# Substitutions in an antibody Fv against a halobacterial PIN domain

The target is a PIN domain-containing protein from Halobacteria.

Target sequence: MKVLFDAEALVAFAFDEPGADAVEDVLDDVYNGDVNGYVTTVNLAEFRYVAARLRSAERADAHIAHLERMGVVTYGIDDVWKRASDLKTEYTLSLGDAYALAAAKEEDAGKSEVVLLVGADDDYDELEDTEEFGHLIERFREVSD

Starting Fv, numbered sequentially along each chain: VH: QVQLQESGPGLVKPSETLSLTCTVSGFSISRSHWHWVRQAPGKGLEWLGVITPSGTTYYNTPFTSRLTISVDTSKNQFSLKLSSVTAADTAVYYCARENLDAFLHWGQGTLVTVSS VL: EIVLTQSPDFQSVTPKEKVTITCRASQSVFDFLHWYQQKPDQSPKLLIKHASKLQSGIPSRFSGSGSGTDFTLTINSLEAEDAATYYCQQTNGWVSTFGQGTKLEIK

In silico complex, binder last:
């Protein structure tokens, strides 16, 4: 089984936001070797600047090192940038969300069990209802208050 | 569930090598991060080192020249060797399994006395 | 090396009182700090990880707070069974360290 993390999931875990326990359970499965965990280079960059703004660049890098120790692997974007562009053209997605979904779709084509772990972001609403993408999307928290 | 049990000689002579084994049940040795921690009588906990699923080791700085941690996957065990021991190495030795940074599962501990 | 200094080293306490134990790190460990309880002749028991996350099966009278260099373990209404030695641990990186311990006794 493969899991891709968006930046919101990683921020929630790192700073103990709502849904952090659900993300932690998945990260524990990565750490134990039961699940292959990935983050795209774009989502990692997004995590880094969000964490840096919330705290500091030093703390952001400490959390990135922590993710690497847990076994989260950076997913290269060279083979998915065109699909990410198409998704961003067709749907109301941030660039990070488009890359995360593109990577998940690429891995789904390999017939692996694949989940993209996302937060309450509206961007995924229209995609969850599609036959093509709905099975890939798993929310770690509900739409916020 | 997950259980850890330390075993090995309780008495070691100065200058010799202290050798301990941790036998793991209820979890695969190849799937976690395994730690050794010791506690001298009446003293606090001292972290010694860790071995990762890939076989990489990290040691506490004072022990880098004397400490070896290794895994035997066929026996579901990991081991500690501490060379050139002195009386200062007398302690209760614990093995522990890391669960996302913190140590949730510990062995019972085994006392090793370094004495002539 | 990251040194963790606990305070106090020892405290004699009355049941039902609030107890506060502190842990100060020589440099930032962010939120990679954990608390353990150890009773005589027993292995350490994890209470709190990542500064404030209470572990399953630990009574809700225990709580943790802090980040960076200053951390606190609180027992809101001490019970007799809480007489033990308490340790903080940092895991900021692959090399870990423990505090020197805080012993709590019941009056």

All structures and effects here are computed predictions, and none has been confirmed by experiment.

## Step 1

Heavy-chain R97->L / light-chain S52->T ranks far lower than the starting design, which remains the template. In CDR-H3, R97 hydrogen-bonds to target N32, whereas S52 in CDR-L2 has no lasting contact. The variant cannot be placed reliably on the target. Leucine's inability to supply that hydrogen bond is a plausible cause, but neither substitution is tested alone.

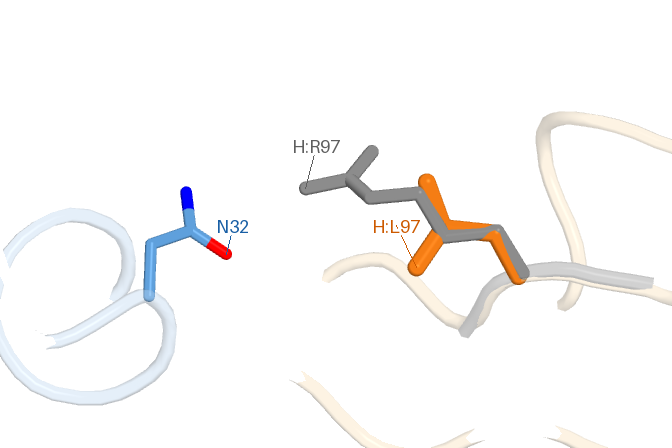
Heavy-chain R97->L overlaid on the template's pose near target N32, with the old side chain gray, the new one orange and the target blue. The close-ups each come from a single predicted structure, whose polar contacts are dashed; some don't hold up in repeat predictions, and the text doesn't count them.

## Step 2

Heavy-chain N99->R / light-chain F32->Y is predicted to destabilize the complex severely. In the template, N99 of CDR-H3 hydrogen-bonds to target D28, and F32 of CDR-L1 lies against target A62, H63 and H66. No dependable binding mode emerges for the variant. Both replacements are larger, so crowding at either site is possible.

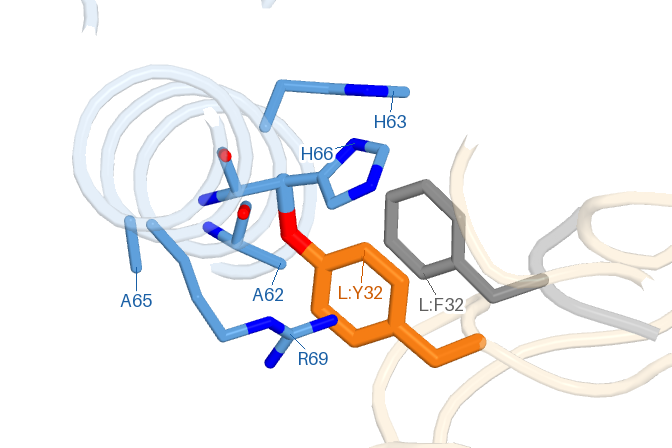
Light-chain F32->Y beside target A62, H63, A65, H66 and R69.

## Step 3

Light-chain D31->L is expected to hurt binding. This CDR-L1 position trades a salt bridge with target R59 for packing against R59 and H63. Nearby, light-chain F30 loses target E58 and R59, and light-chain F32 loses target H63. A new salt bridge from heavy-chain D101 to target R69 apparently cannot compensate, suggesting that the original charge pair helps seat the aromatic rings.

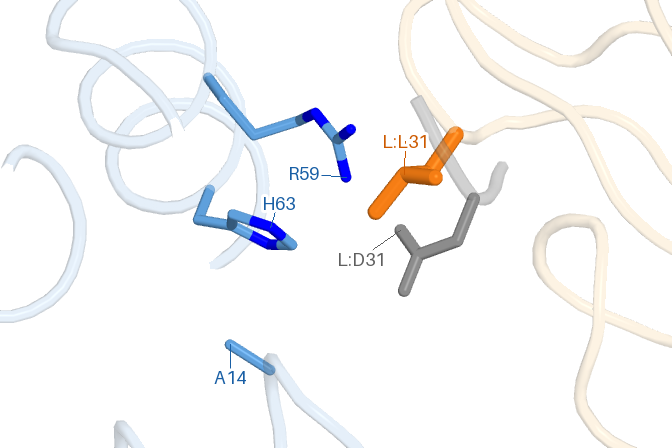
Light-chain D31->L with target A14, R59 and H63.

## Step 4

With light-chain K53->L, the design ranks much lower. The CDR-L2 lysine forms salt bridges with target D21 and E24, and the leucine variant's placement is uncertain. This acidic patch probably needs a positive partner, which a hydrocarbon side chain cannot provide.

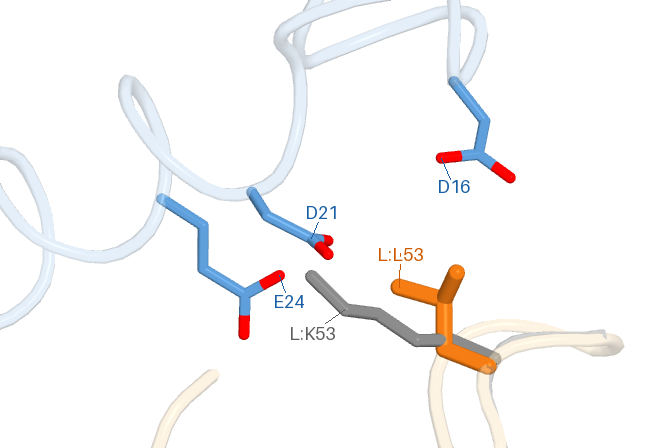
Light-chain K53->L overlaid on the template's pose near target D16, D21 and E24.

## Step 5

Heavy-chain D101->K is predicted to destabilize the complex. The CDR-H3 aspartate touches and hydrogen-bonds to target H66, whereas the lysine rests against target Y31 in a shifted pose. Heavy-chain R31, H33 and P53 gain contacts with target N32, but light-chain F30 loses target E58 and R59, and light-chain F32 loses target A62. Reversing the charge seems to loosen the light chain's hold on that helix.

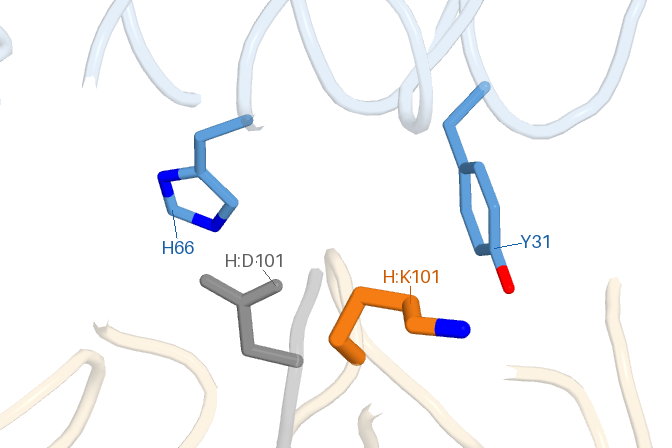
Heavy-chain D101->K with target Y31 and H66.

## Step 6

Heavy-chain F27->Q ranks higher and becomes the template. The CDR-H1 phenylalanine leans on target N32, while glutamine makes no persistent contact. Elsewhere, target R69 gains a salt bridge with heavy-chain D101 and a hydrogen bond to the backbone of light-chain T91. The benefit therefore appears indirect, perhaps arising from a small adjustment in how the Fv sits.

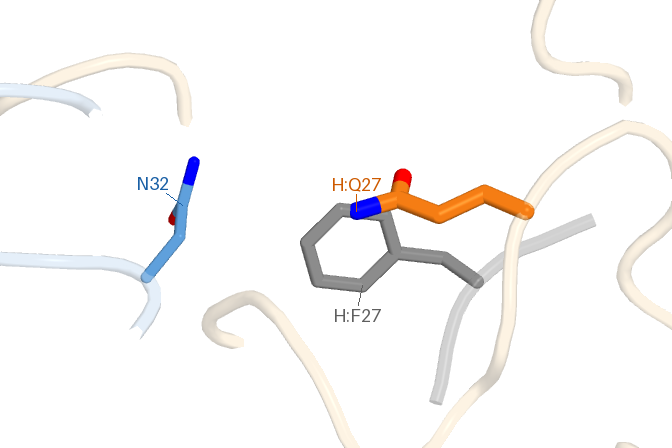
Heavy-chain F27->Q near target N32.

## Step 7

Light-chain N92->L is expected to hurt, and the template keeps its asparagine. Neither residue at this CDR-L3 position maintains contact with the target, so the contacts leave the result unexplained.

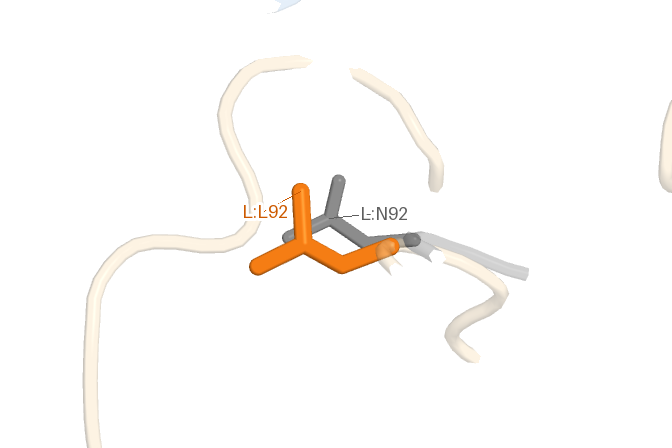
Light-chain N92->L, with no target residue near enough to show.

## Step 8

A large drop in rank follows light-chain G93->L. The CDR-L3 glycine only grazes target R69, and with leucine there is no trustworthy model of the complex. A bulky, branched side chain may crowd the interface or distort the loop.

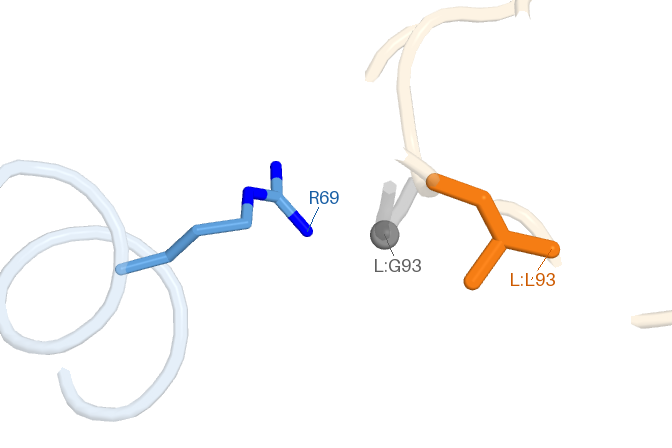
Light-chain G93->L beside target R69.

## Step 9

Heavy-chain N99->H is predicted to destabilize the complex strongly. Asparagine hydrogen-bonds to target D28, while the histidine variant has no well-defined position on the target. Histidine can also donate hydrogen bonds, as can the arginine of step 2, so size and geometry probably matter here beyond polarity alone.

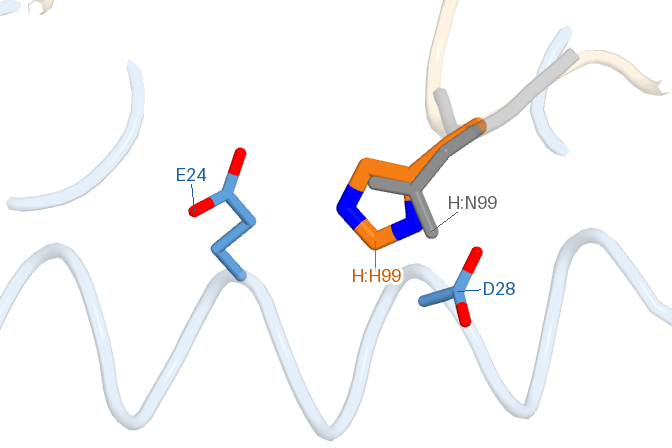
Heavy-chain N99->H near target E24 and D28.

## Step 10

Heavy-chain Q27->F / P53->K is expected to help and is carried forward as the template. The restored F27 again meets target N32. In CDR-H2, proline only brushes target Y31, whereas lysine lies against it and hydrogen-bonds to its backbone, a pairing suited to a long aliphatic stem tipped with an amine.

Heavy-chain R31 gains contacts with target N32, and heavy-chain S32 with target Y31. Heavy-chain E98 gives up packing and a hydrogen bond with Y31, and light-chain T91 loses its bond to target R69. Because this design differs from the start only by P53->K, the lysine accounts for the advantage over the start.

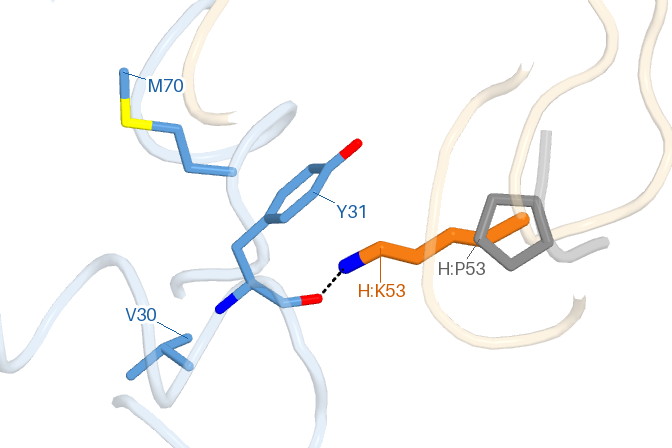
Heavy-chain P53->K near target V30, Y31 and M70, with the previous binder overlaid on the new pose.

## Step 11

Heavy-chain S32->T / D101->F ranks far below the template. Threonine preserves serine's contact with target Y31. Phenylalanine settles against target H66, R69 and M70 but forfeits aspartate's hydrogen bond to H66 and salt bridge with R69. Heavy-chain E98 regains its contacts with Y31, while heavy-chain H33 and K53 lose hydrogen bonds there and K53 also loses its packing. Nonpolar contact may be a poor exchange for these polar interactions, though either substitution could be responsible.

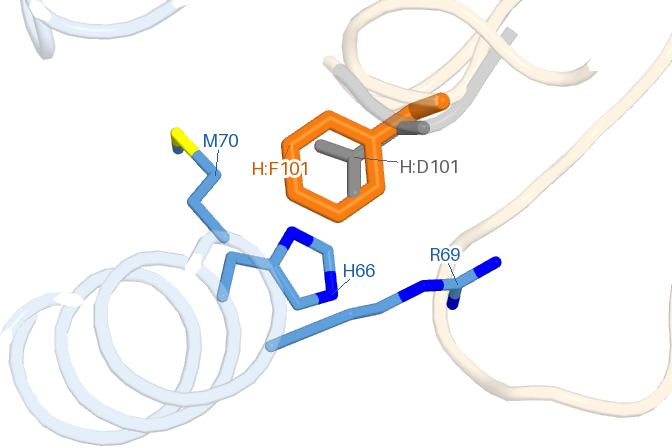
Heavy-chain D101->F among target H66, R69 and M70.

## Step 12

Heavy-chain S32->A is expected to hurt badly. The CDR-H1 serine sits against target Y31, and the alanine variant cannot be positioned with confidence. Only a hydroxyl is removed, and it has no evident hydrogen bond to the target, so it may instead support the loop's shape.

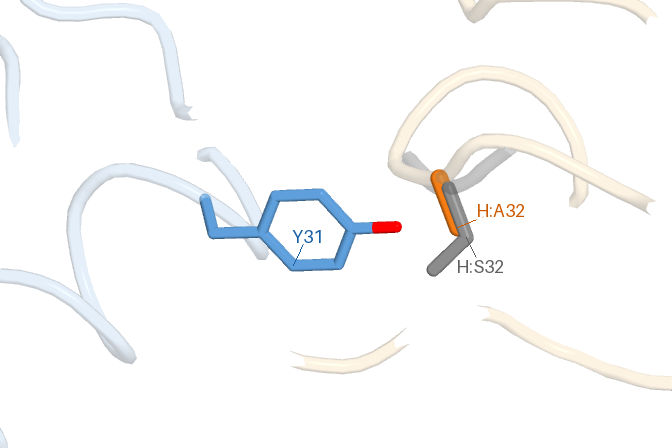
Heavy-chain S32->A beside target Y31.

## Step 13

Light-chain N92->L is predicted to stabilize the complex and joins the template. Asparagine makes only glancing contact with target A62 and H66, whereas the leucine's backbone hydrogen-bonds to H66. The side chain therefore probably acts by positioning CDR-L3. The same substitution ranks lower in step 7, where the heavy chain carries Q27 and P53, so its effect depends on the rest of the Fv.

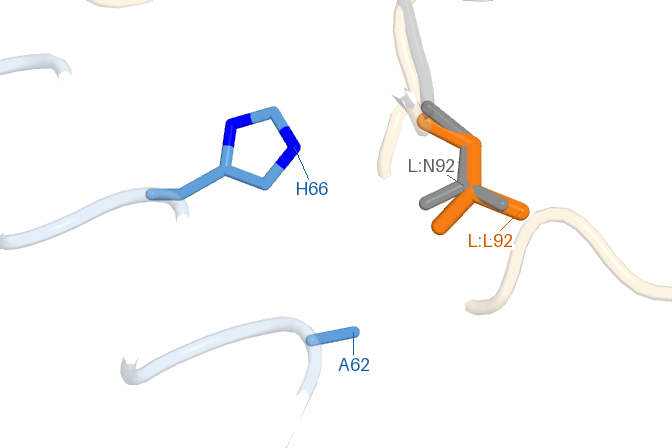
Light-chain N92->L with target A62 and H66.

## Step 14

Heavy-chain H33->E / light-chain F32->S ranks much lower. In CDR-H1, H33 engages target Y31 through packing and its own backbone, and also hydrogen-bonds to the backbone of target R69. Light-chain F32 covers target A62, H63 and H66. The variant yields no reliable arrangement. Removing both rings plausibly strips away supporting surface, but their contributions cannot be separated.

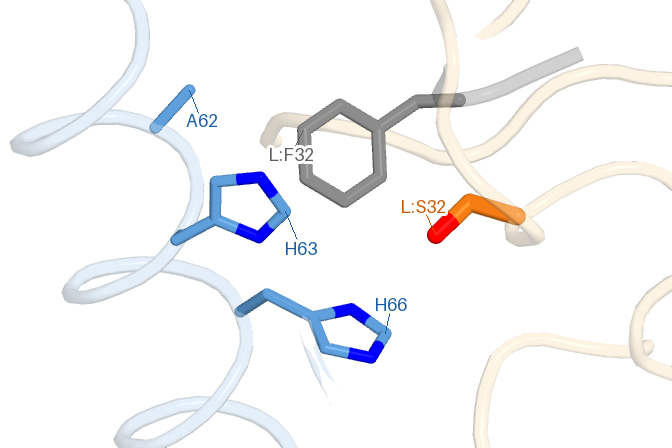
Light-chain F32->S facing target A62, H63 and H66.

## Step 15

Light-chain G93->P leaves the rank essentially unchanged and is not adopted. Glycine's backbone hydrogen-bonds to target R69 in this template, while proline only skims that residue, so the bond appears dispensable. Compact proline may fit where the leucine of step 8 does not, although the templates differ.

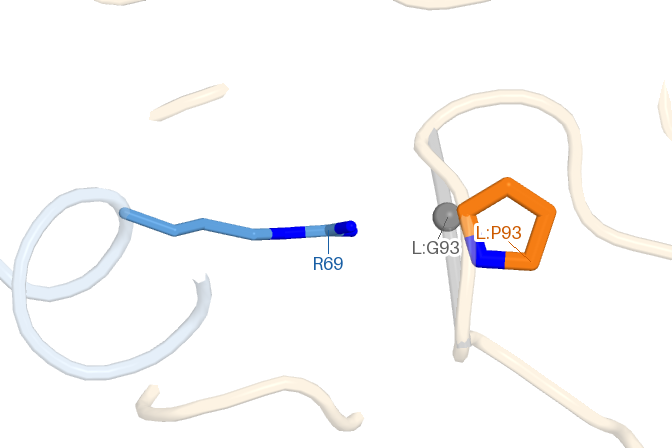
Light-chain G93->P near target R69.

## The resulting design

The highest-ranking design carries heavy-chain P53->K / light-chain N92->L. It ranks far above the start, and its interface is predicted with confidence.

Final sequence: VH: QVQLQESGPGLVKPSETLSLTCTVSGFSISRSHWHWVRQAPGKGLEWLGVITKSGTTYYNTPFTSRLTISVDTSKNQFSLKLSSVTAADTAVYYCARENLDAFLHWGQGTLVTVSS VL: EIVLTQSPDFQSVTPKEKVTITCRASQSVFDFLHWYQQKPDQSPKLLIKHASKLQSGIPSRFSGSGSGTDFTLTINSLEAEDAATYYCQQTLGWVSTFGQGTKLEIK

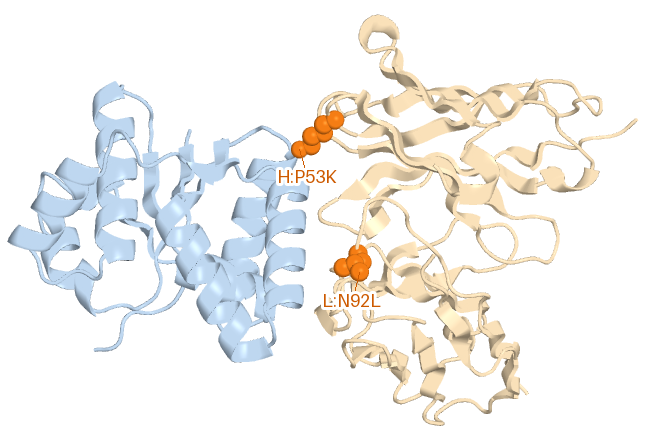
The whole final complex, with the target pale blue, the binder pale orange and side chains that differ from the start as orange spheres.

## What this target wants from a binder

Around target Y31 and N32, the predictions favor close packing combined with hydrogen bonds, several involving backbone atoms. The heavy chain supplies these through a long donor at K53, serine at position 32, the ring of H33, and arginines at 31 and 97. Its R31 also pairs with target D34.

Along the target helix from E58 to M70, they favor aromatic surfaces beside complementary charges. Light-chain F30, F32 and W94 provide the rings. Light-chain D31 pairs with target R59, and heavy-chain E98 and D101 with target R69. The CDR-L3 backbone bonds to target H66 and R69, with light-chain L92 helping only in the background containing heavy-chain F27 and K53.

Near target E24 and D28, heavy-chain L100 supplies nonpolar packing and light-chain K49 a positive charge. Light-chain K53 and heavy-chain N99 also look worth keeping, although their initial contacts are not evident in the final complex.

The predictions disfavor replacing the light-chain charges at 31 and 53 with leucine, reversing the charge of heavy-chain D101, enlarging heavy-chain N99, removing the hydroxyl of heavy-chain S32, and putting leucine at light-chain position 93.